# Reading a nanobody interface with a HepT-like protein

Target, a HepT-like ribonuclease domain-containing protein from the Terrabacteria group (possibly just one domain of it): MSRRSQESYLWDIADSCRAILEFTQGRSFSDYKEDRMLRRAVERELSIVGEAVSQAARRFPEMEQYIGDVRQIVGFRNRIIHAYADVDPAIIWGIVRNEVPPLLEMAEALLGERP

Starting nanobody: QVQLVESGGGLVQAGGSLRLSCAASGITDSIEFTGWYRQAPGKERELVAGIFYYDDEIYYADSVKGRFTISRDNAKNTVYLQMNSLKPEDTAVYYCAAEVYSGGYKQYWGQGTQVTVSS

Predicted starting complex, target first:
Amino acid sequence: MSRRSQESYLWDIADSCRAILEFTQGRSFSDYKEDRMLRRAVERELSIVGEAVSQAARRFPEMEQYIGDVRQIVGFRNRIIHAYADVDPAIIWGIVRNEVPPLLEMAEALLGERP
Amino acid sequence: QVQLVESGGGLVQAGGSLRLSCAASGITDSIEFTGWYRQAPGKERELVAGIFYYDDEIYYADSVKGRFTISRDNAKNTVYLQMNSLKPEDTAVYYCAAEVYSGGYKQYWGQGTQVTVSS
Repeated sequence: MSRRSQESYLWDIADSCRAILEFTQGRSFSDYKEDRMLRRAVERELSIVGEAVSQAARRFPEMEQYIGDVRQIVGFRNRIIHAYADVDPAIIWGIVRNEVPPLLEMAEALLGERP
Repeated sequence: QVQLVESGGGLVQAGGSLRLSCAASGITDSIEFTGWYRQAPGKERELVAGIFYYDDEIYYADSVKGRFTISRDNAKNTVYLQMNSLKPEDTAVYYCAAEVYSGGYKQYWGQGTQVTVSS
């Protein structure tokens, strides 16, 4: 089995968080709600973030002290993965606005990048 | 837990106004979004107005823009929907829902209040 380093998980988290912020830059909730392609792209990237956070917390338990509310991020991934119908866009938008920026800042700080 | 109680529904003539209230109780300091949804018979429930607490961003569906106004009173843990220039097409059960981001994602719903607009 390949062994992923802690930095490898942080890279995935940062990369997907940056993508989400880029995709939603300059957009309102109304724009997000009306654009199915944007919604699917954001949901996909958030699923990647949630999986990386979950795996990193399992393999490197010390990361929980830096990730903050791991349960909140993992709970979001589980909601996306287990929902067969469209997730309420208001839930996703709230996460993008409240949770993605501080998670990116943390990942960049731990990688040695300036936040 | 969060509990939501709607009030202010009723029967009104077209062109009239109603003000709905959504009073929240319980552990309310974790609410990040409150929205008003409506469901007419035979139709899917739709979000008509919502307010995001982190920056007070407000959303209105196109069908209600310019006629409905959402606002909140943090001291009373209450969100209002002022509905002006009501049309028969606004007839529906109106529900408030609150989204809490604490230990996971949870959405809480009120029991709904009927709004009926007569022509």

The site is mostly helical. The binder's CDR2 faces target F29, S30, K33, W93, R97 and N98, while CDR3 reaches from target D88, A90 and I91 toward Q72 and R79. Numbering runs sequentially along each chain rather than following an antibody scheme.

All structures and binding effects here are computed, and none has been tested experimentally. Each variant is made from the running best and compared with it, beginning with the starting nanobody.

## CDR2 and CDR3 contacts

Problem: Would you keep the E57Y variant or drop it?

Solution: Drop it; predicted binding suffers badly. In CDR2, binder E57 hydrogen-bonds to target W93 and the backbone of F29, and forms a salt bridge with R97. The tyrosine variant has no reliable modeled placement, plausibly because a bulky, neutral ring cannot reproduce the carboxylate's polar network.

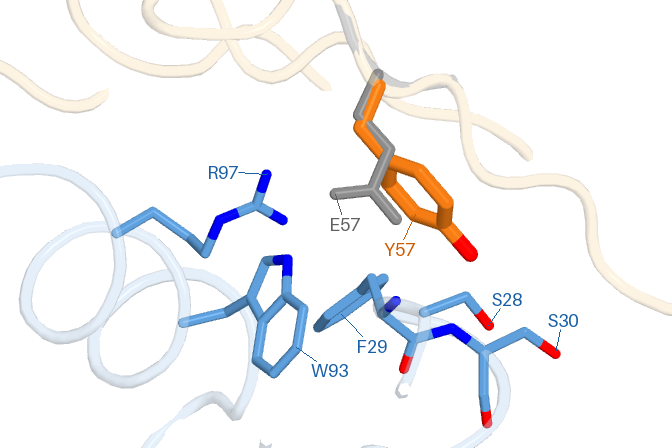
E57Y laid onto the earlier design's pose near target F29, W93 and R97, with the old side chain gray, the new one orange and target residues blue. Throughout, dashed lines are the polar contacts of just the one model drawn; the discussion ignores those that don't recur across predictions.

Problem: Could you tell me whether Y105R gains or loses predicted affinity?

Solution: Neither, to any clear extent, so the running best stays. In CDR3, binder Y105 rests against target F76, R79, I91 and I95. Arginine retains only R79 and I91, and binder E32 now lies near the like-charged target E99. These contacts do not explain the even result.

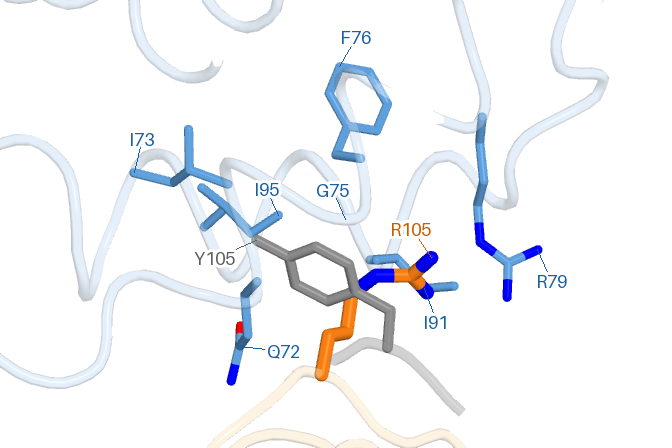
Y105R beside target F76, R79, I91 and I95.

Problem: Any binding benefit from E99I?

Solution: Yes, a predicted benefit, and it becomes the running best. Binder E99 in CDR3 touches target A90 and I91 and hydrogen-bonds to the I91 backbone, but sits near the negative D88. Isoleucine gives up that bond while keeping the packing, and binder L47 and Y101 gain contact with target K33 and Q72, respectively. Removing charge repulsion at a nonpolar patch probably helps.

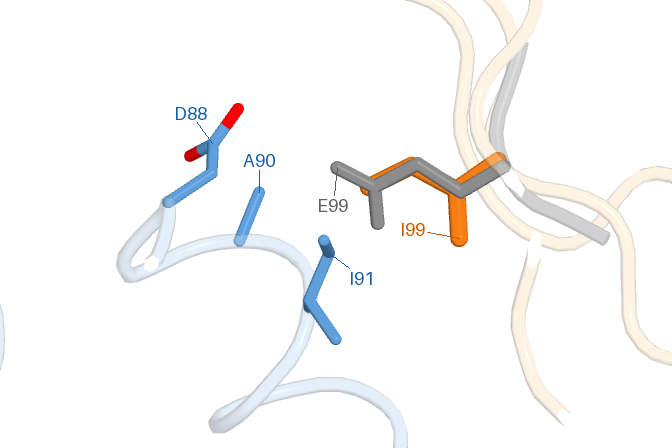
E99I beside target D88, A90 and I91.

## Around target F29 and A90

Problem: Give me a call on Y59L: keep, cut, or indifferent?

Solution: Cut; predicted binding worsens sharply. Binder Y59 in CDR2 lies against target F29, S30 and K33. With leucine, no dependable complex emerges, suggesting that hydrophobicity alone cannot replace tyrosine's shape and reach.

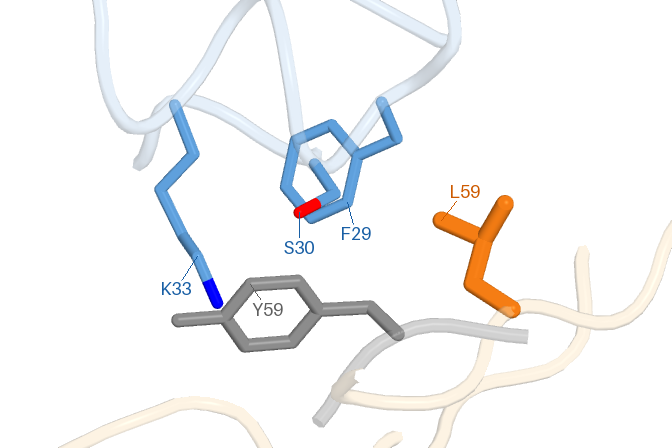
Y59L near target F29, S30 and K33.

Problem: Would you expect F33L to loosen this binder's hold on the target?

Solution: Yes, the modeled hold loosens greatly. Binder F33 in CDR1 covers target A90, whereas the leucine variant cannot be placed with confidence. The ring may fill space over the small alanine or support neighboring binder loops.

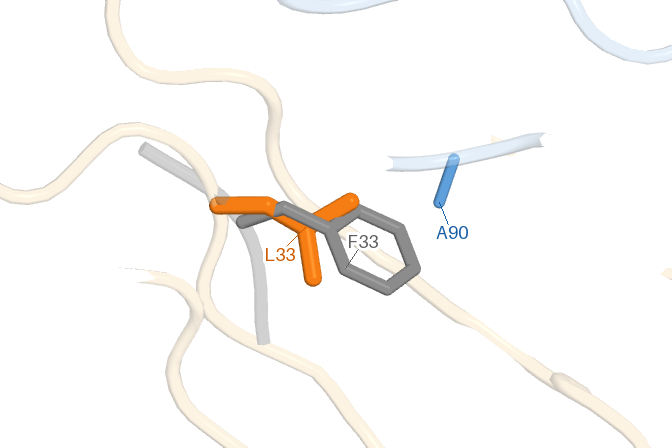
F33L near target A90.

Problem: Would you keep the Y59E variant or drop it?

Solution: Drop it; expected binding suffers heavily. Glutamate could in principle pair with target K33, but the model settles on no convincing arrangement. Charge seems a poor replacement for the ring's packing against target F29, S30 and K33.

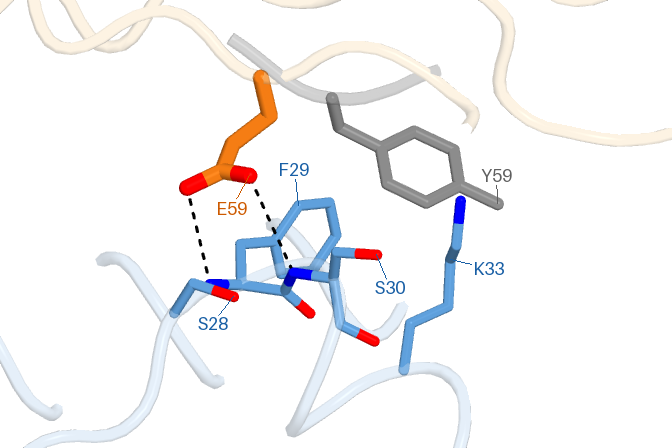
Y59E near target S28, F29, S30 and K33.

## The CDR3 loop and CDR1

Problem: Could you tell me whether E32Q/Y101E/Y105W gains or loses predicted affinity?

Solution: It gains, and all three substitutions carry forward. Binder 32 in CDR1 goes from hydrogen-bonding with target N98 to grazing it. Binder 101 trades tyrosine's contacts with target Q72 and E99 for a negative charge near E99, and binder E57 loses its salt bridge.

Binder Y105 meets target I91, I95 and E99 and hydrogen-bonds with R79 and G94; tryptophan spreads across the same residues. Its broader ring may offset the apparent costs, but no substitution can be credited alone.

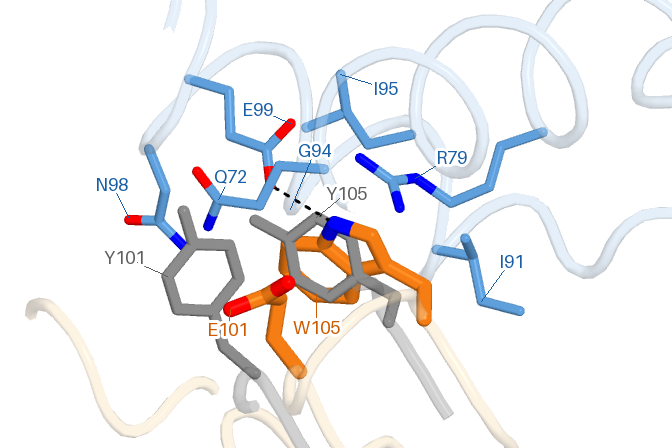
Y101E and Y105W among target Q72, R79, I91, G94, I95 and E99.

Problem: Any binding benefit from S102Y?

Solution: No predicted benefit or harm to speak of, so serine stays. Neither side chain at this CDR3 position touches the target consistently, which probably explains the indifference. The salt bridge from binder E57 to target R97 returns without a clear payoff.

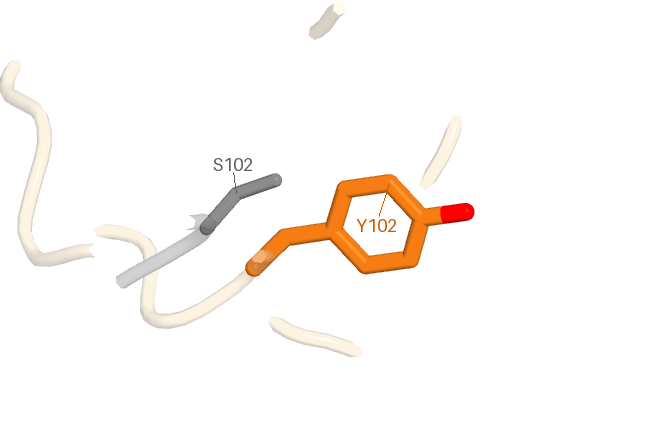
S102Y, with no target residue close enough to draw.

## CDR2 and the surrounding loops

Problem: Give me a call on Y59R: keep, cut, or indifferent?

Solution: Cut; predicted binding is much worse. Tyrosine's contacts with target F29, S30 and K33 give way to an uncertain placement. Arginine might repel K33, but since leucine and glutamate also fare badly, losing the ring is the simpler inference.

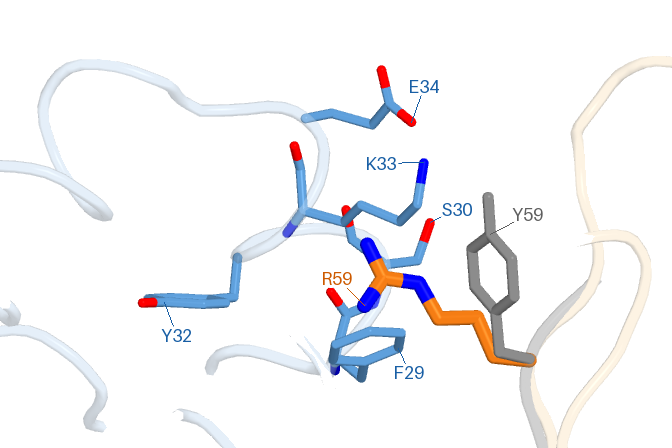
Y59R laid onto the earlier design's pose near target F29, S30, K33 and E34.

Problem: Would you expect E57L to loosen the binder's hold?

Solution: Yes, drastically in the prediction, which yields no trustworthy complex. Leucine cannot make binder E57's hydrogen bonds to target W93 and the F29 backbone. The running best lacks the R97 salt bridge here, so those bonds appear important in themselves.

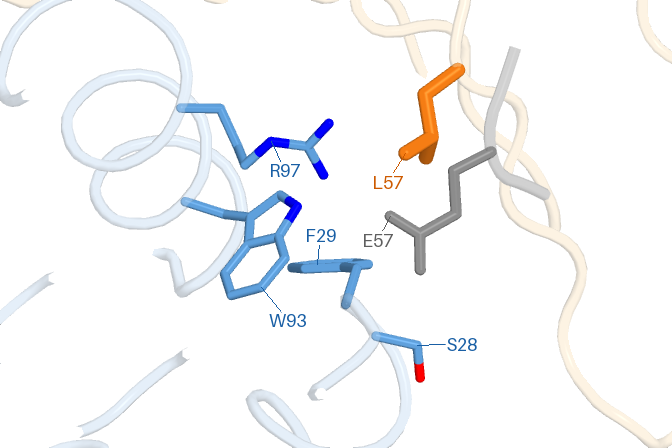
E57L near target S28, F29, W93 and R97.

Problem: Would you keep the Y54R variant or drop it?

Solution: Keep it; predicted binding improves, making this the running best. Binder Y54 in CDR2 touches only target N98 at this stage. Arginine lies along both R97 and N98 and hydrogen-bonds to the R97 backbone, so its reach and donor groups probably outweigh the nearby positive charge. Binder E57 regains its salt bridge, W105 exchanges target I91 for N98, and binder Q107 picks up I91.

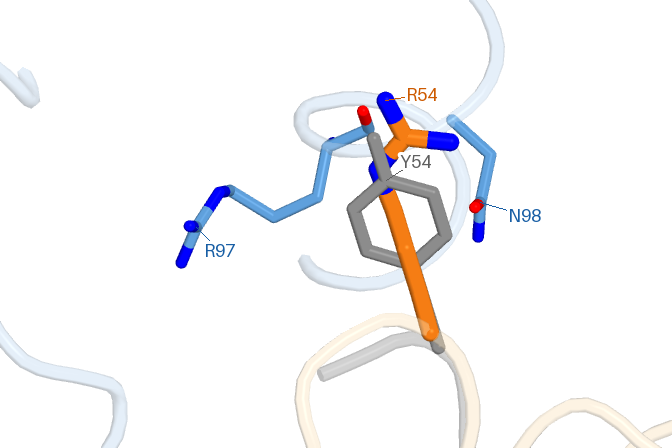
Y54R beside target R97 and N98.

Problem: Could you tell me whether I99G gains or loses predicted affinity?

Solution: It loses, so isoleucine stays. Glycine has no side chain to cover target A90 and I91, and may also make CDR3 more flexible. Binder Q32 and E57 gain some packing, but the E57 salt bridge and binder W105's hydrogen bond to target E99 disappear. Position 99 apparently needs to fill space as well as avoid repulsion.

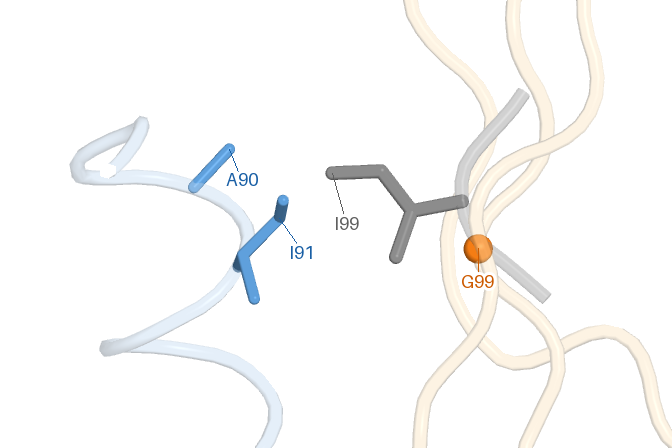
I99G beside target A90 and I91.

Problem: Any binding benefit from T28V?

Solution: Essentially no benefit or harm is predicted, and threonine stays. This CDR1 position makes no lasting target contact with either side chain, so swapping a hydroxyl for a methyl probably matters little. Binder D62 no longer sits near the like-charged target E34, to no evident effect.

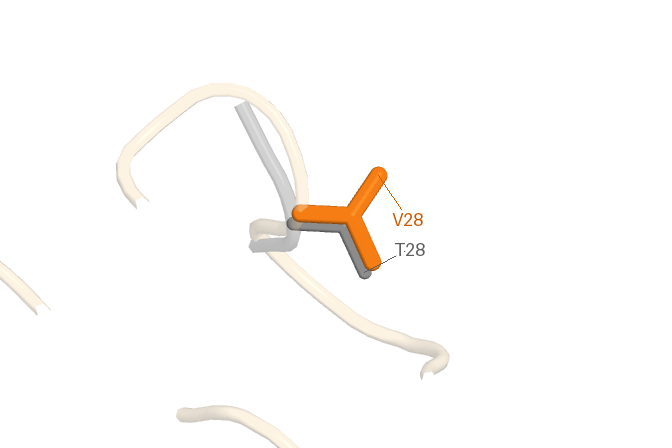
T28V, with no target residue close enough to draw.

Problem: Give me a call on Y59W: keep, cut, or indifferent?

Solution: Cut; modeled binding worsens, though less than with leucine, glutamate or arginine. Tryptophan still meets target F29, S30 and K33, while binder R54 shifts its hydrogen bond from the target R97 backbone to N98. An aromatic ring seems to preserve the pose, but the larger one may fit less well.

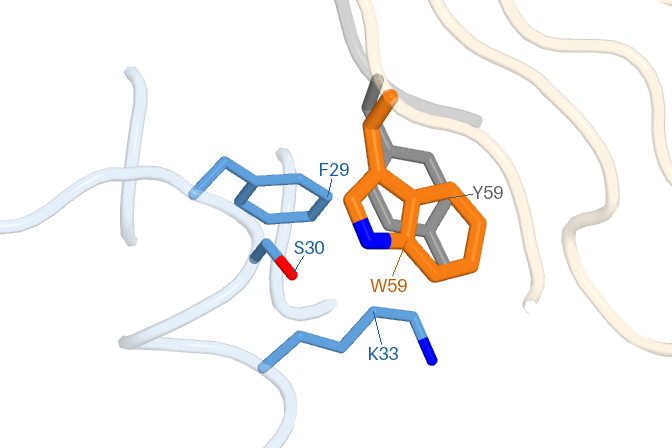
Y59W against target F29, S30 and K33.

## The R79 edge and the wider interface

Problem: Would you expect K106Y to loosen the binder's hold?

Solution: No, it tightens the predicted hold and becomes the running best. Binder K106 in CDR3 has no persistent target partner, whereas tyrosine settles against target R79. Aromatic rings pair well with arginine, and removing lysine's positive charge may also help. The backbone of binder G104 gains a hydrogen bond to R79, and binder E57 adds packing with target F29.

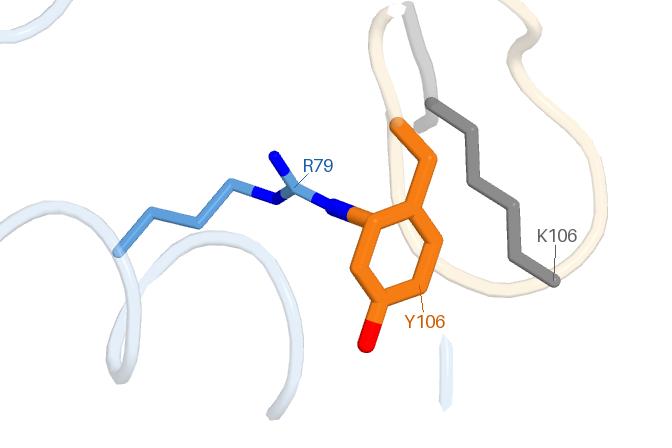
K106Y beside target R79.

Problem: Would you keep the F33T/G104S/Y106F variant or drop it?

Solution: Drop it; predicted binding suffers severely. Binder 33 leaves target A90 to touch G94 and hydrogen-bond with N98. Binder 104 loses its bond to target R79 and only brushes D69 and Q72, while binder 106 moves from R79 to Q72. Binder I99 also loses target A90. The interface appears to shift, and although F33L makes the missing ring a suspect, the blame cannot be separated.

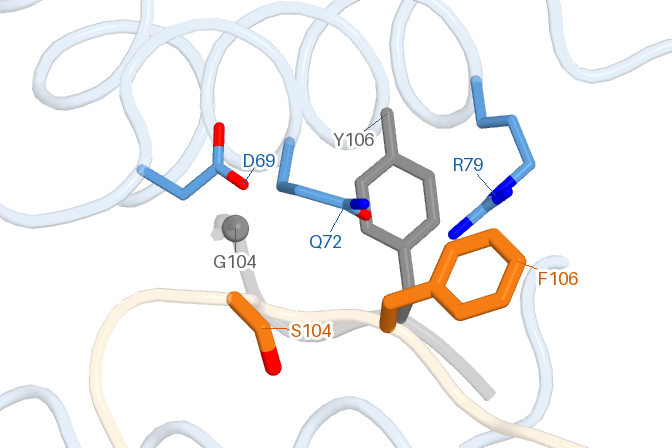
G104S and Y106F near target D69, Q72 and R79, with the old binder laid onto the new pose.

Problem: Could you tell me whether Y59D/I99L/Y106V gains or loses predicted affinity?

Solution: It loses a great deal and is discarded. Binder D59 still touches target F29 and S30 and forms a salt bridge with K33, and binder L99 retains target A90 and I91. However, binder V106 loses target R79, as does the G104 backbone, and binder R54 stops packing against target R97. The new salt bridge does not rescue the combination; the missing tyrosines are plausible causes, though neither is isolated.

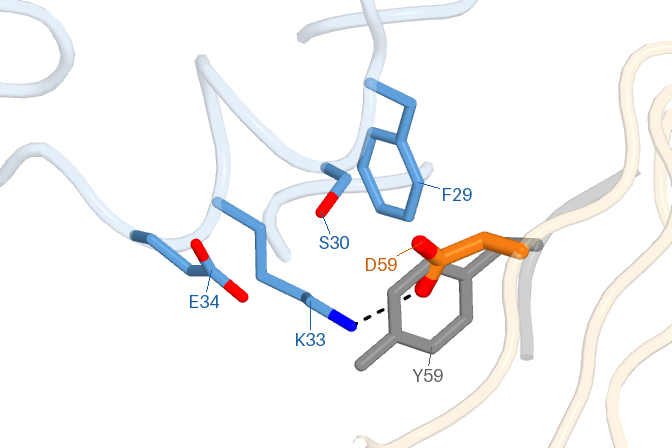
Y59D near target F29, S30, K33 and E34.

Problem: Any binding benefit from R54F/Y59R/Y106N?

Solution: None; it is a large predicted liability and is not kept. The substitutions replace the binder side chains that meet target R97 and N98, the F29 patch, and R79, and no credible complex results. Y59R fares very poorly alone and could account for this, leaving the other two effects unknown.

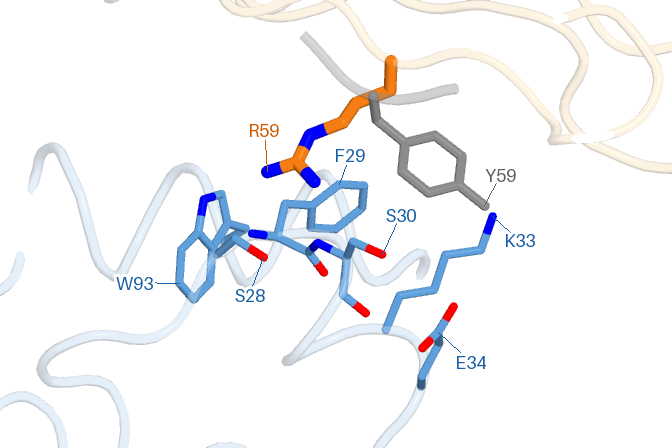
Y59R near target F29, S30, K33 and W93.

## What the target wants

The best design overall carries E32Q/Y54R/E99I/Y101E/Y105W/K106Y. It is predicted to bind far better than the starting nanobody, with a confidently modeled interface.

Final sequence: QVQLVESGGGLVQAGGSLRLSCAASGITDSIQFTGWYRQAPGKERELVAGIFYRDDEIYYADSVKGRFTISRDNAKNTVYLQMNSLKPEDTAVYYCAAIVESGGWYQYWGQGTQVTVSS

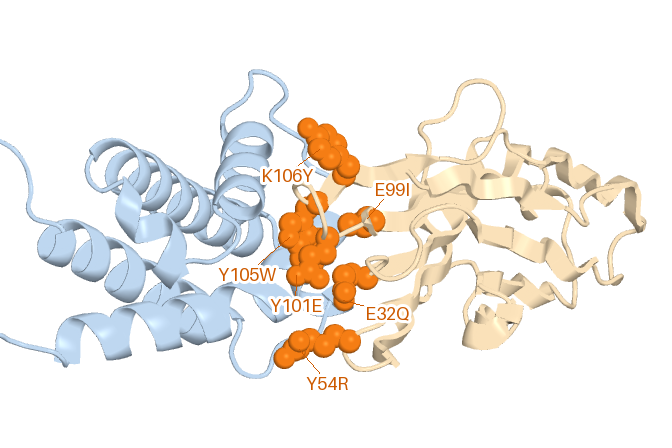
The final complex, with the target pale blue, the binder pale orange and side chains that differ from the start shown as orange spheres.

In CDR2, the predictions favor glutamate at binder 57, bonding to target W93 and the F29 backbone, and tyrosine at binder 59, against target F29, S30 and K33. Arginine at binder 54 suits target R97 and N98. Binder F52 against target W93, D55 paired with target R97, and Y37 and Q107 bonding to target D88 persist in the final model but are never varied.

Over target A90, the predictions favor phenylalanine at binder 33 and a nonpolar side chain such as isoleucine at binder 99, which also covers target I91. Tyrosine at binder 106 suits target R79. Binder W105 spans target G94, I95, N98 and E99, though it is supported only together with Q32 and E101.

The models argue against replacing binder F33, E57 or Y59, and against either an acid near target D88 or a glycine gap at binder 99. The substitutions tried at binder 28 and 102, which lack target partners, offer no predicted gain.